The target is a VRR-NUC domain-containing protein from Clostridia.

Target sequence: MKTMNNREEQEQITVFEWARLQEPTYPELWLMYHIPNGGARSKATAARLKAAVVKAGIPDICLPAPHGGYAALYIELKTPEIKALGVQKGRPSKRQKDVIARLRAHGNCAVVCYGAEEAIKTIKGYLNDEISNCCDNFGA

Starting nanobody, numbered sequentially: QVQLVESGGGLVQPGGRLRLSCAASGFGDPPSNMQWYRQSPGTERELVAAIFLNVPFHDYGDSVKGRFTISRDNAKTTVYLEMNSLKPEDTATYYCSALHDEEEYWGRGTQVTVSS

In silico complex, binder last:
């Protein structure tokens, strides 16, 4: 599993709590899941994850339901800027950008979202077949 | 013992307003989210509004967006629903809900009736 900072983890938890509350309205949210993608672990755990073909840089969140001509939605979740708390905006790594570009090339909607609010808006837009600017960005 | 207690329901004319309260007790730490649902006879419960403890995000159902406002007190155990510009279709039993330790808790509900 990915090791996240406390703030990024809180944003991710909120997305999945929201999804649980919204399943009656959007049944496909039941399919949404967190993708294990590596991180800080014991040597034994890391070796097992490598042997199981864990891919570094893959986005945190997958909604494997086709919409708007896309096969699935992938979201790389980053911390938003929160000036009152001194929290700086997160940045995708070069590896994460490359994976996003490859996902897009294979017919997926793959985006970076800064905070739970942006991720939730993206998920709603995707489920309503409202292709937005977040799917037009090829800067993986 | 965990409890959610709603209050503030009643009869109001169209265009009126009400404020619902939901007091949470027995949780220890404040619940990570709290929300309002409503249900009319013969329908399924629908999410009206949700508030989350750790992020500046409030979610609203499409039919109430712009008219209802969810908020939470600084003690983090009471949630309010400010309902403005009320319509007959807002008539329902309103339920408070919270997630705690991955279990959902529900209040008994408070009736809101919007009628001339």

All structures and binding outcomes here were computed, not measured.

## Mutant 1: S32H/F52Q

With S32H/F52Q in place, predicted binding fell sharply, and no reliable pose emerged. In the starting nanobody, S32 in CDR1 hydrogen-bonded to the target's E17, while F52 in CDR2 lay against its T14, E17, W18 and L21. Polar glutamine probably replaced that ring poorly, though either mutation could have been responsible.

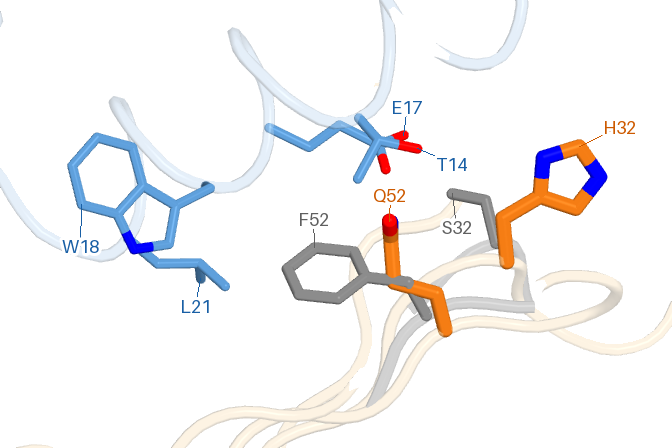
S32H/F52Q overlaid on the starting pose near T14, E17, W18 and L21, with old side chains gray, new ones orange and target residues blue. Throughout, dashed lines are the polar contacts of just the one model drawn; some don't hold up in repeat predictions, and the text doesn't count them.

## Mutant 2: P56D/E102N

P56D/E102N increased the nanobody's predicted affinity. In CDR3, E102 had only grazed the target's R20, but asparagine hydrogen-bonded to it. In CDR2, position 56 lost its faint contact with the target's E117. The new hydrogen bond may have helped, as may added packing by the binder's N33 and V55. This became the working design.

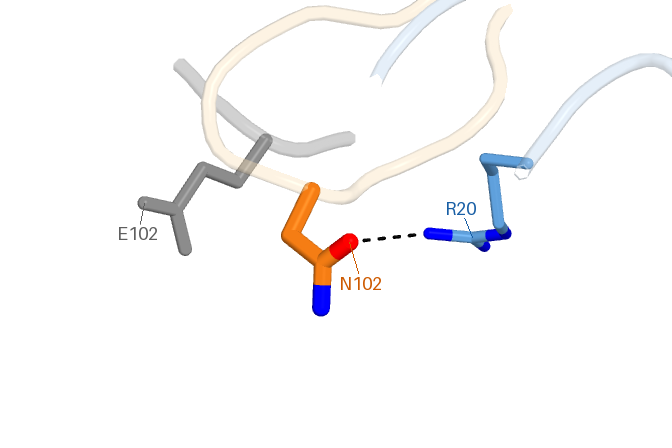
E102N beside the target's R20.

## Mutant 3: S32V

Our calculations indicated that S32V disfavored complex formation. Valine has no hydroxyl to offer the target's E17 and made no lasting contact, which likely explains the decline. The binder's E104 also lost its salt bridge to the target's R20.

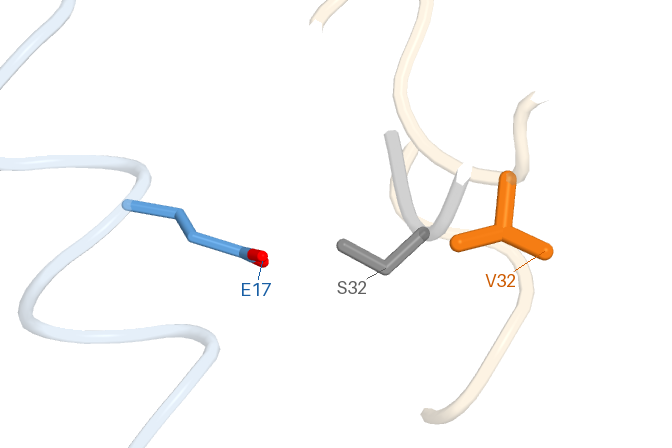
S32V beside the target's E17.

## Mutant 4: N33D/V55F

Predicted binding dropped steeply with N33D/V55F, leaving no dependable pose. N33 in CDR1 had hydrogen-bonded to the target's E17, which aspartate would tend to repel. V55 in CDR2 had nestled against the target's R7, Q10, E11 and T14, where phenylalanine may have been too bulky.

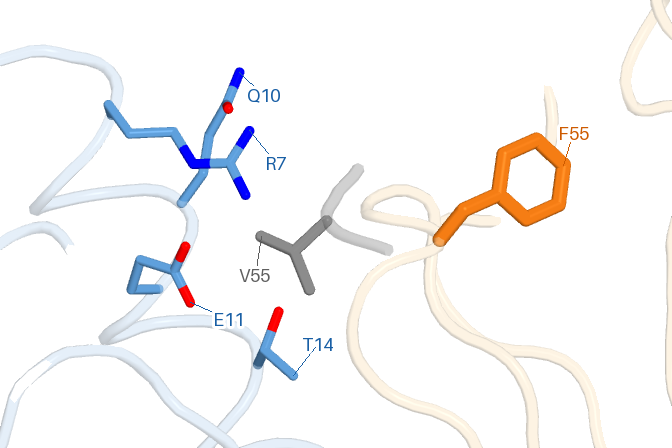
V55F overlaid on the working design's pose near the target's R7, Q10, E11 and T14.

## Mutant 5: S32D

S32D decreased the modelled affinity. It replaced serine's hydrogen bond to the target's E17 with a negative charge close to that glutamate. Repulsion probably outweighed the contacts gained elsewhere.

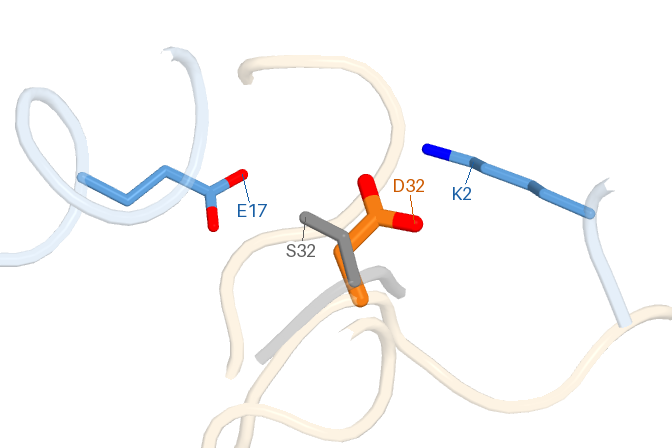
S32D with the target's K2 and E17.

## Mutant 6: N54L

The calculations indicated that N54L favored complex formation. Asparagine at this CDR2 position had rested on the target's Q10; leucine kept that contact and also reached I13. Burying two hydrophobic side chains together is a plausible source of the gain. N54L joined the working design.

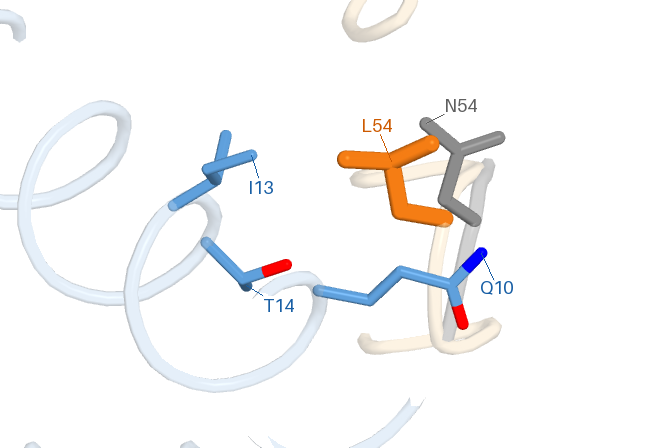
N54L beside the target's Q10, I13 and T14.

## Mutant 7: A50G/F52L

With A50G/F52L, predicted binding fell a long way, and the complex could not be placed with confidence. A50 in CDR2 had only brushed the target's L21, whereas F52 covered a broad patch around its W18. Leucine may have been too small for that patch, or glycine may have loosened the binder's backbone.

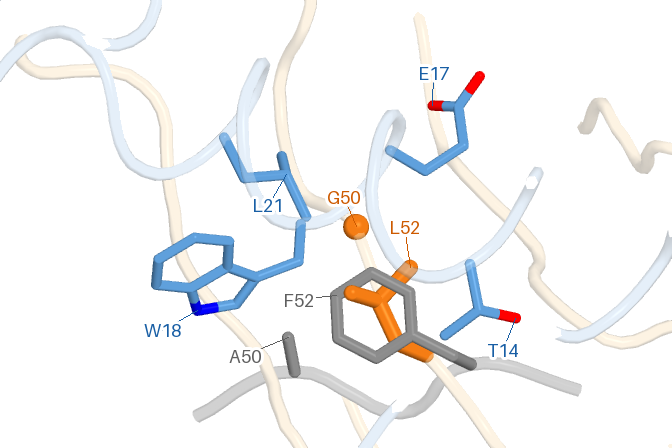
A50G/F52L overlaid on the working design's pose near the target's T14, E17, W18 and L21.

## Mutant 8: N33T/V55L

N33T/V55L lowered the predicted affinity. T33 touched the target's E17 but lacked asparagine's hydrogen bond, while L55 reached the same target residues as valine. The binder's E104 also lost its salt bridge to the target's R20. The missing polar contacts were a likely cost.

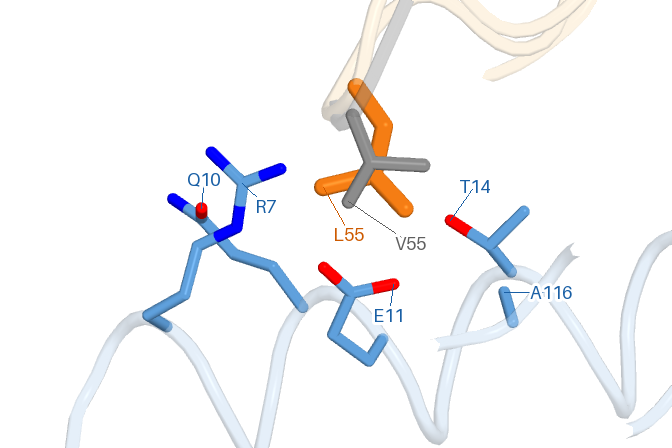
V55L among the target's R7, Q10, E11, T14 and A116.

## Mutant 9: A50L/E104P

In the calculations, A50L/E104P was roughly neutral toward complex formation. Position 50 remained marginal, now skimming the target's Q22 instead of L21. Proline in CDR3 gave up the salt bridge to the target's R20, suggesting that this bridge was dispensable or its loss was offset. The working design stayed unchanged.

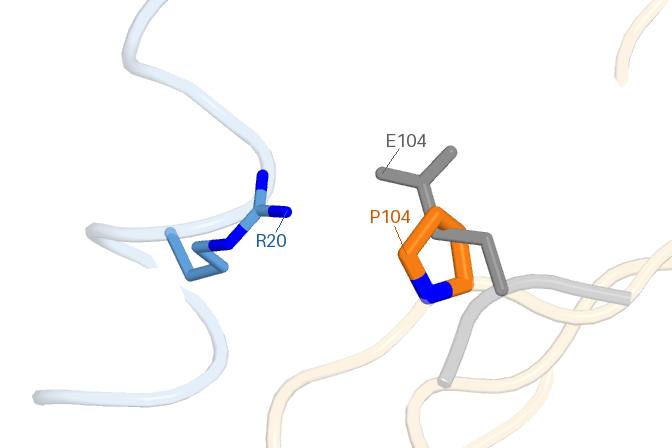
E104P beside the target's R20.

## Mutant 10: S32L/N33I

With S32L/N33I in place, predicted binding plunged, and no credible pose was found. Both original side chains had hydrogen-bonded to the target's E17. Their hydrophobic replacements could not, and burying a carboxylate without partners would be costly.

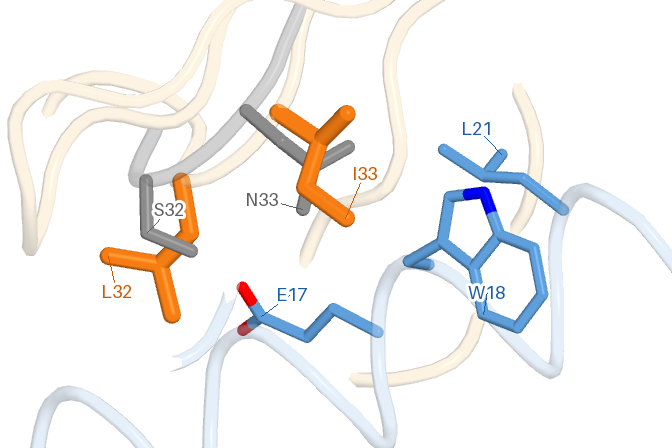
S32L/N33I overlaid on the working design's pose near the target's E17, W18 and L21.

## Mutant 11: V55G/F57Y

V55G/F57Y greatly decreased the modelled affinity. Glycine lost valine's contacts with the target's R7, Q10, E11 and T14, while Y57 in CDR2 lay against the target's E117 and I120 as phenylalanine had. The emptied space at 55 seemed the likelier cause, though tyrosine's hydroxyl may have contributed.

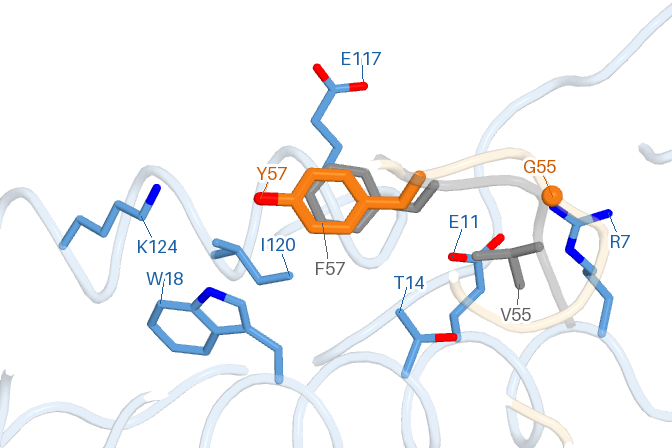
V55G/F57Y with the target's R7, E11, T14, W18, E117, I120 and K124.

## Mutant 12: L54V/V55L

Our calculations indicated that L54V/V55L strongly disfavored complex formation. The shorter V54 no longer reached the target's I13 and scarcely met Q10, while L55 kept valine's contacts. This fitted a need for reach at 54, although leucine at 55 may also have hurt.

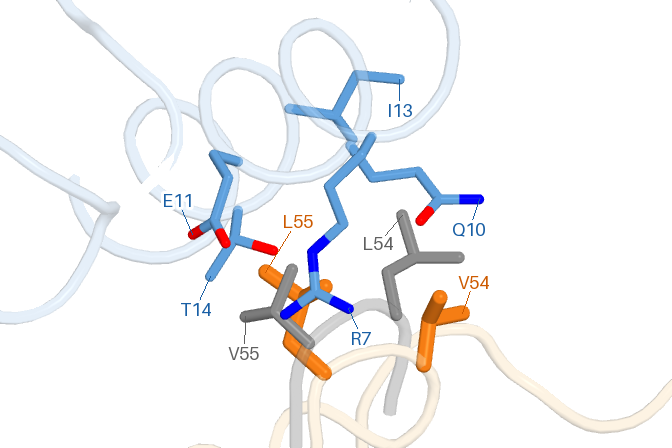
L54V/V55L beside the target's R7, Q10, E11, I13 and T14.

## Mutant 13: V55T/E104L

With V55T/E104L, predicted binding rose. Threonine is about valine's size but carries a hydroxyl, and it hydrogen-bonded to the target's T14 while keeping contact with Q10 and E11, though not R7. L104 traded the salt bridge for packing against the target's R20, whose long side chain offers nonpolar surface. Either could have supplied the gain, and both entered the working design.

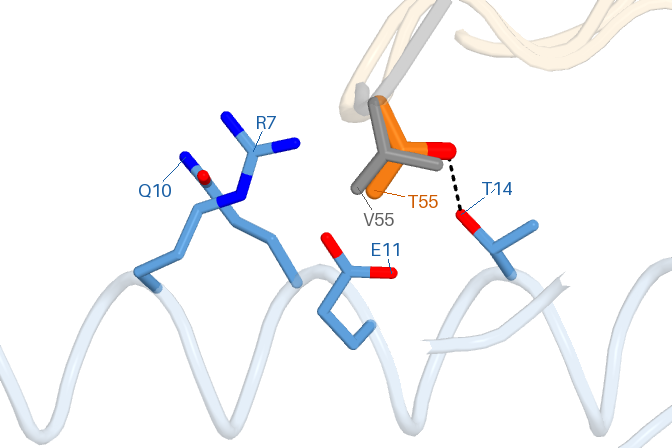
V55T among the target's R7, Q10, E11 and T14.

## Mutant 14: N33H/Q35Y

N33H/Q35Y cut the predicted affinity severely, and no trustworthy pose remained. In CDR1, N33 had hydrogen-bonded to the target's E17 and Q35 had leaned on its L21. Two larger rings may have crowded this stretch of helix.

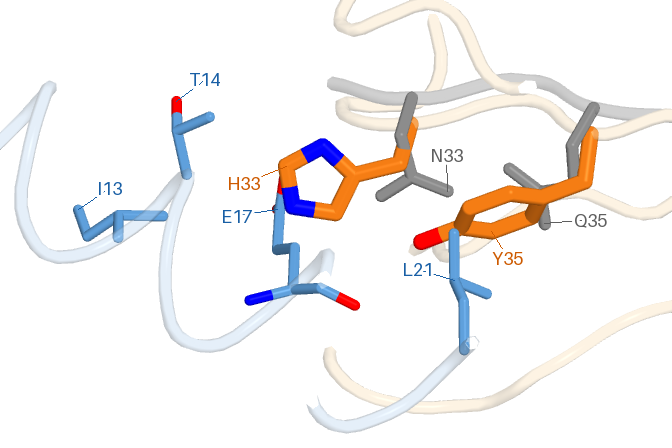
N33H/Q35Y overlaid on the working design's pose near the target's I13, T14, E17 and L21.

## Mutant 15: S32H

By calculation, S32H was about neutral toward complex formation. Histidine preserved the hydrogen bond to the target's E17 and added packing against it, suggesting that bonding mattered more than size here. That also pointed toward F52Q as the trouble in mutant 1, although the background differed. The working design kept serine.

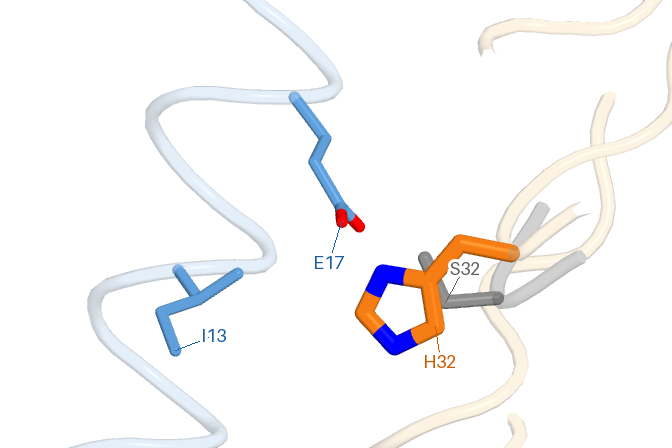
S32H beside the target's I13 and E17.

## Mutant 16: F52S/T55I

With F52S/T55I in place, predicted binding fell heavily. S52 retained only a glancing contact with the target's T14, abandoning E17, W18 and L21. I55 packed much as valine had, without threonine's hydrogen bond. Losing the ring was probably the larger cost.

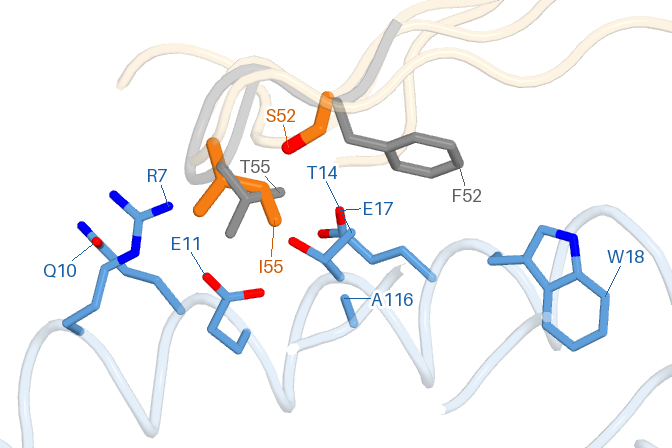
F52S/T55I with the target's R7, Q10, E11, T14, E17, W18 and A116.

## Mutant 17: F57R

F57R sharply decreased the modelled affinity and left the pose uncertain. Phenylalanine had rested against the target's T14, E117 and I120. Although arginine might seem a natural partner for E117, this spot apparently needed nonpolar packing more than a complementary charge.

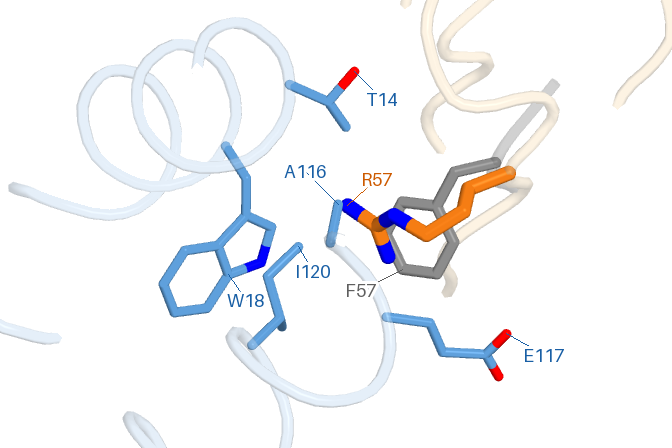
F57R overlaid on the working design's pose near the target's T14, W18, A116, E117 and I120.

## Mutant 18: T55V/F57L

Our calculations found T55V/F57L roughly neutral toward complex formation. V55 lost the hydrogen bond to the target's T14 but regained R7, and L57 packed against the target's A116 and E117, leaving T14 and I120. The binder's S32 also lost its bond to the target's E17. These contacts did not explain the level result, and the working design was retained.

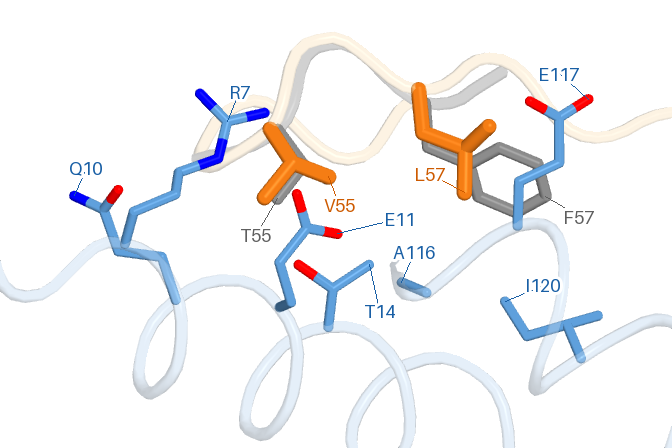
T55V/F57L with the target's R7, Q10, E11, T14, A116, E117 and I120.

## What the predictions favor

The best design was mutant 13, carrying N54L, V55T, P56D, E102N and E104L. Its predicted binding was far better than the starting nanobody's, with moderate confidence in the interface.

Final sequence: QVQLVESGGGLVQPGGRLRLSCAASGFGDPPSNMQWYRQSPGTERELVAAIFLLTDFHDYGDSVKGRFTISRDNAKTTVYLEMNSLKPEDTATYYCSALHDNELYWGRGTQVTVSS

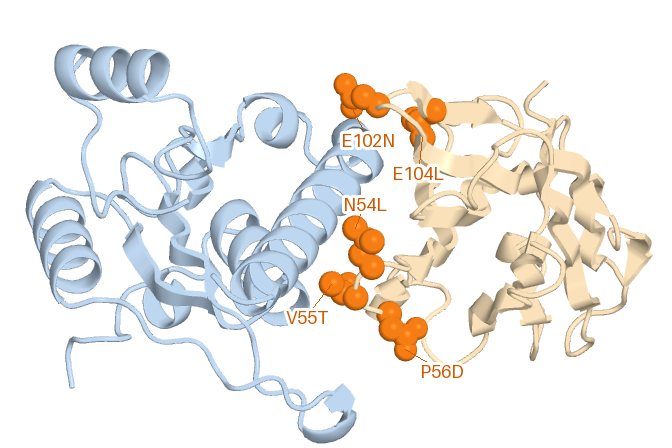
The final complex, with the target pale blue, the binder pale orange and side chains that differ from the start as orange spheres.

The predictions favor a binder that covers the target's helix from Q10 to L21. At its center, the binder's F52 spans the target's T14, E17, W18 and L21. Every mutant replacing it fared far worse, though each carried a second mutation. Alongside it, binder positions 32 and 33 suit hydrogen-bond donors for the target's E17: serine or histidine at 32, and asparagine at 33.

Elsewhere in CDR2, the predictions favor leucine at 54 to reach the target's I13, compact threonine or valine at 55, and phenylalanine or possibly leucine at 57. In CDR3, leucines at 99 and 104 can pack against the target's R20 without a salt bridge. The binder's D59 bonded to the target's W18 and K124, and its framework Y37 to the backbone of the target's L21, but neither was tested by mutation.

The changes to avoid, on these predictions, are acidic or purely hydrophobic side chains facing the target's E17, arginine at binder position 57, and probably shrinking 52 or 54 or putting glycine or a bulky ring at 55.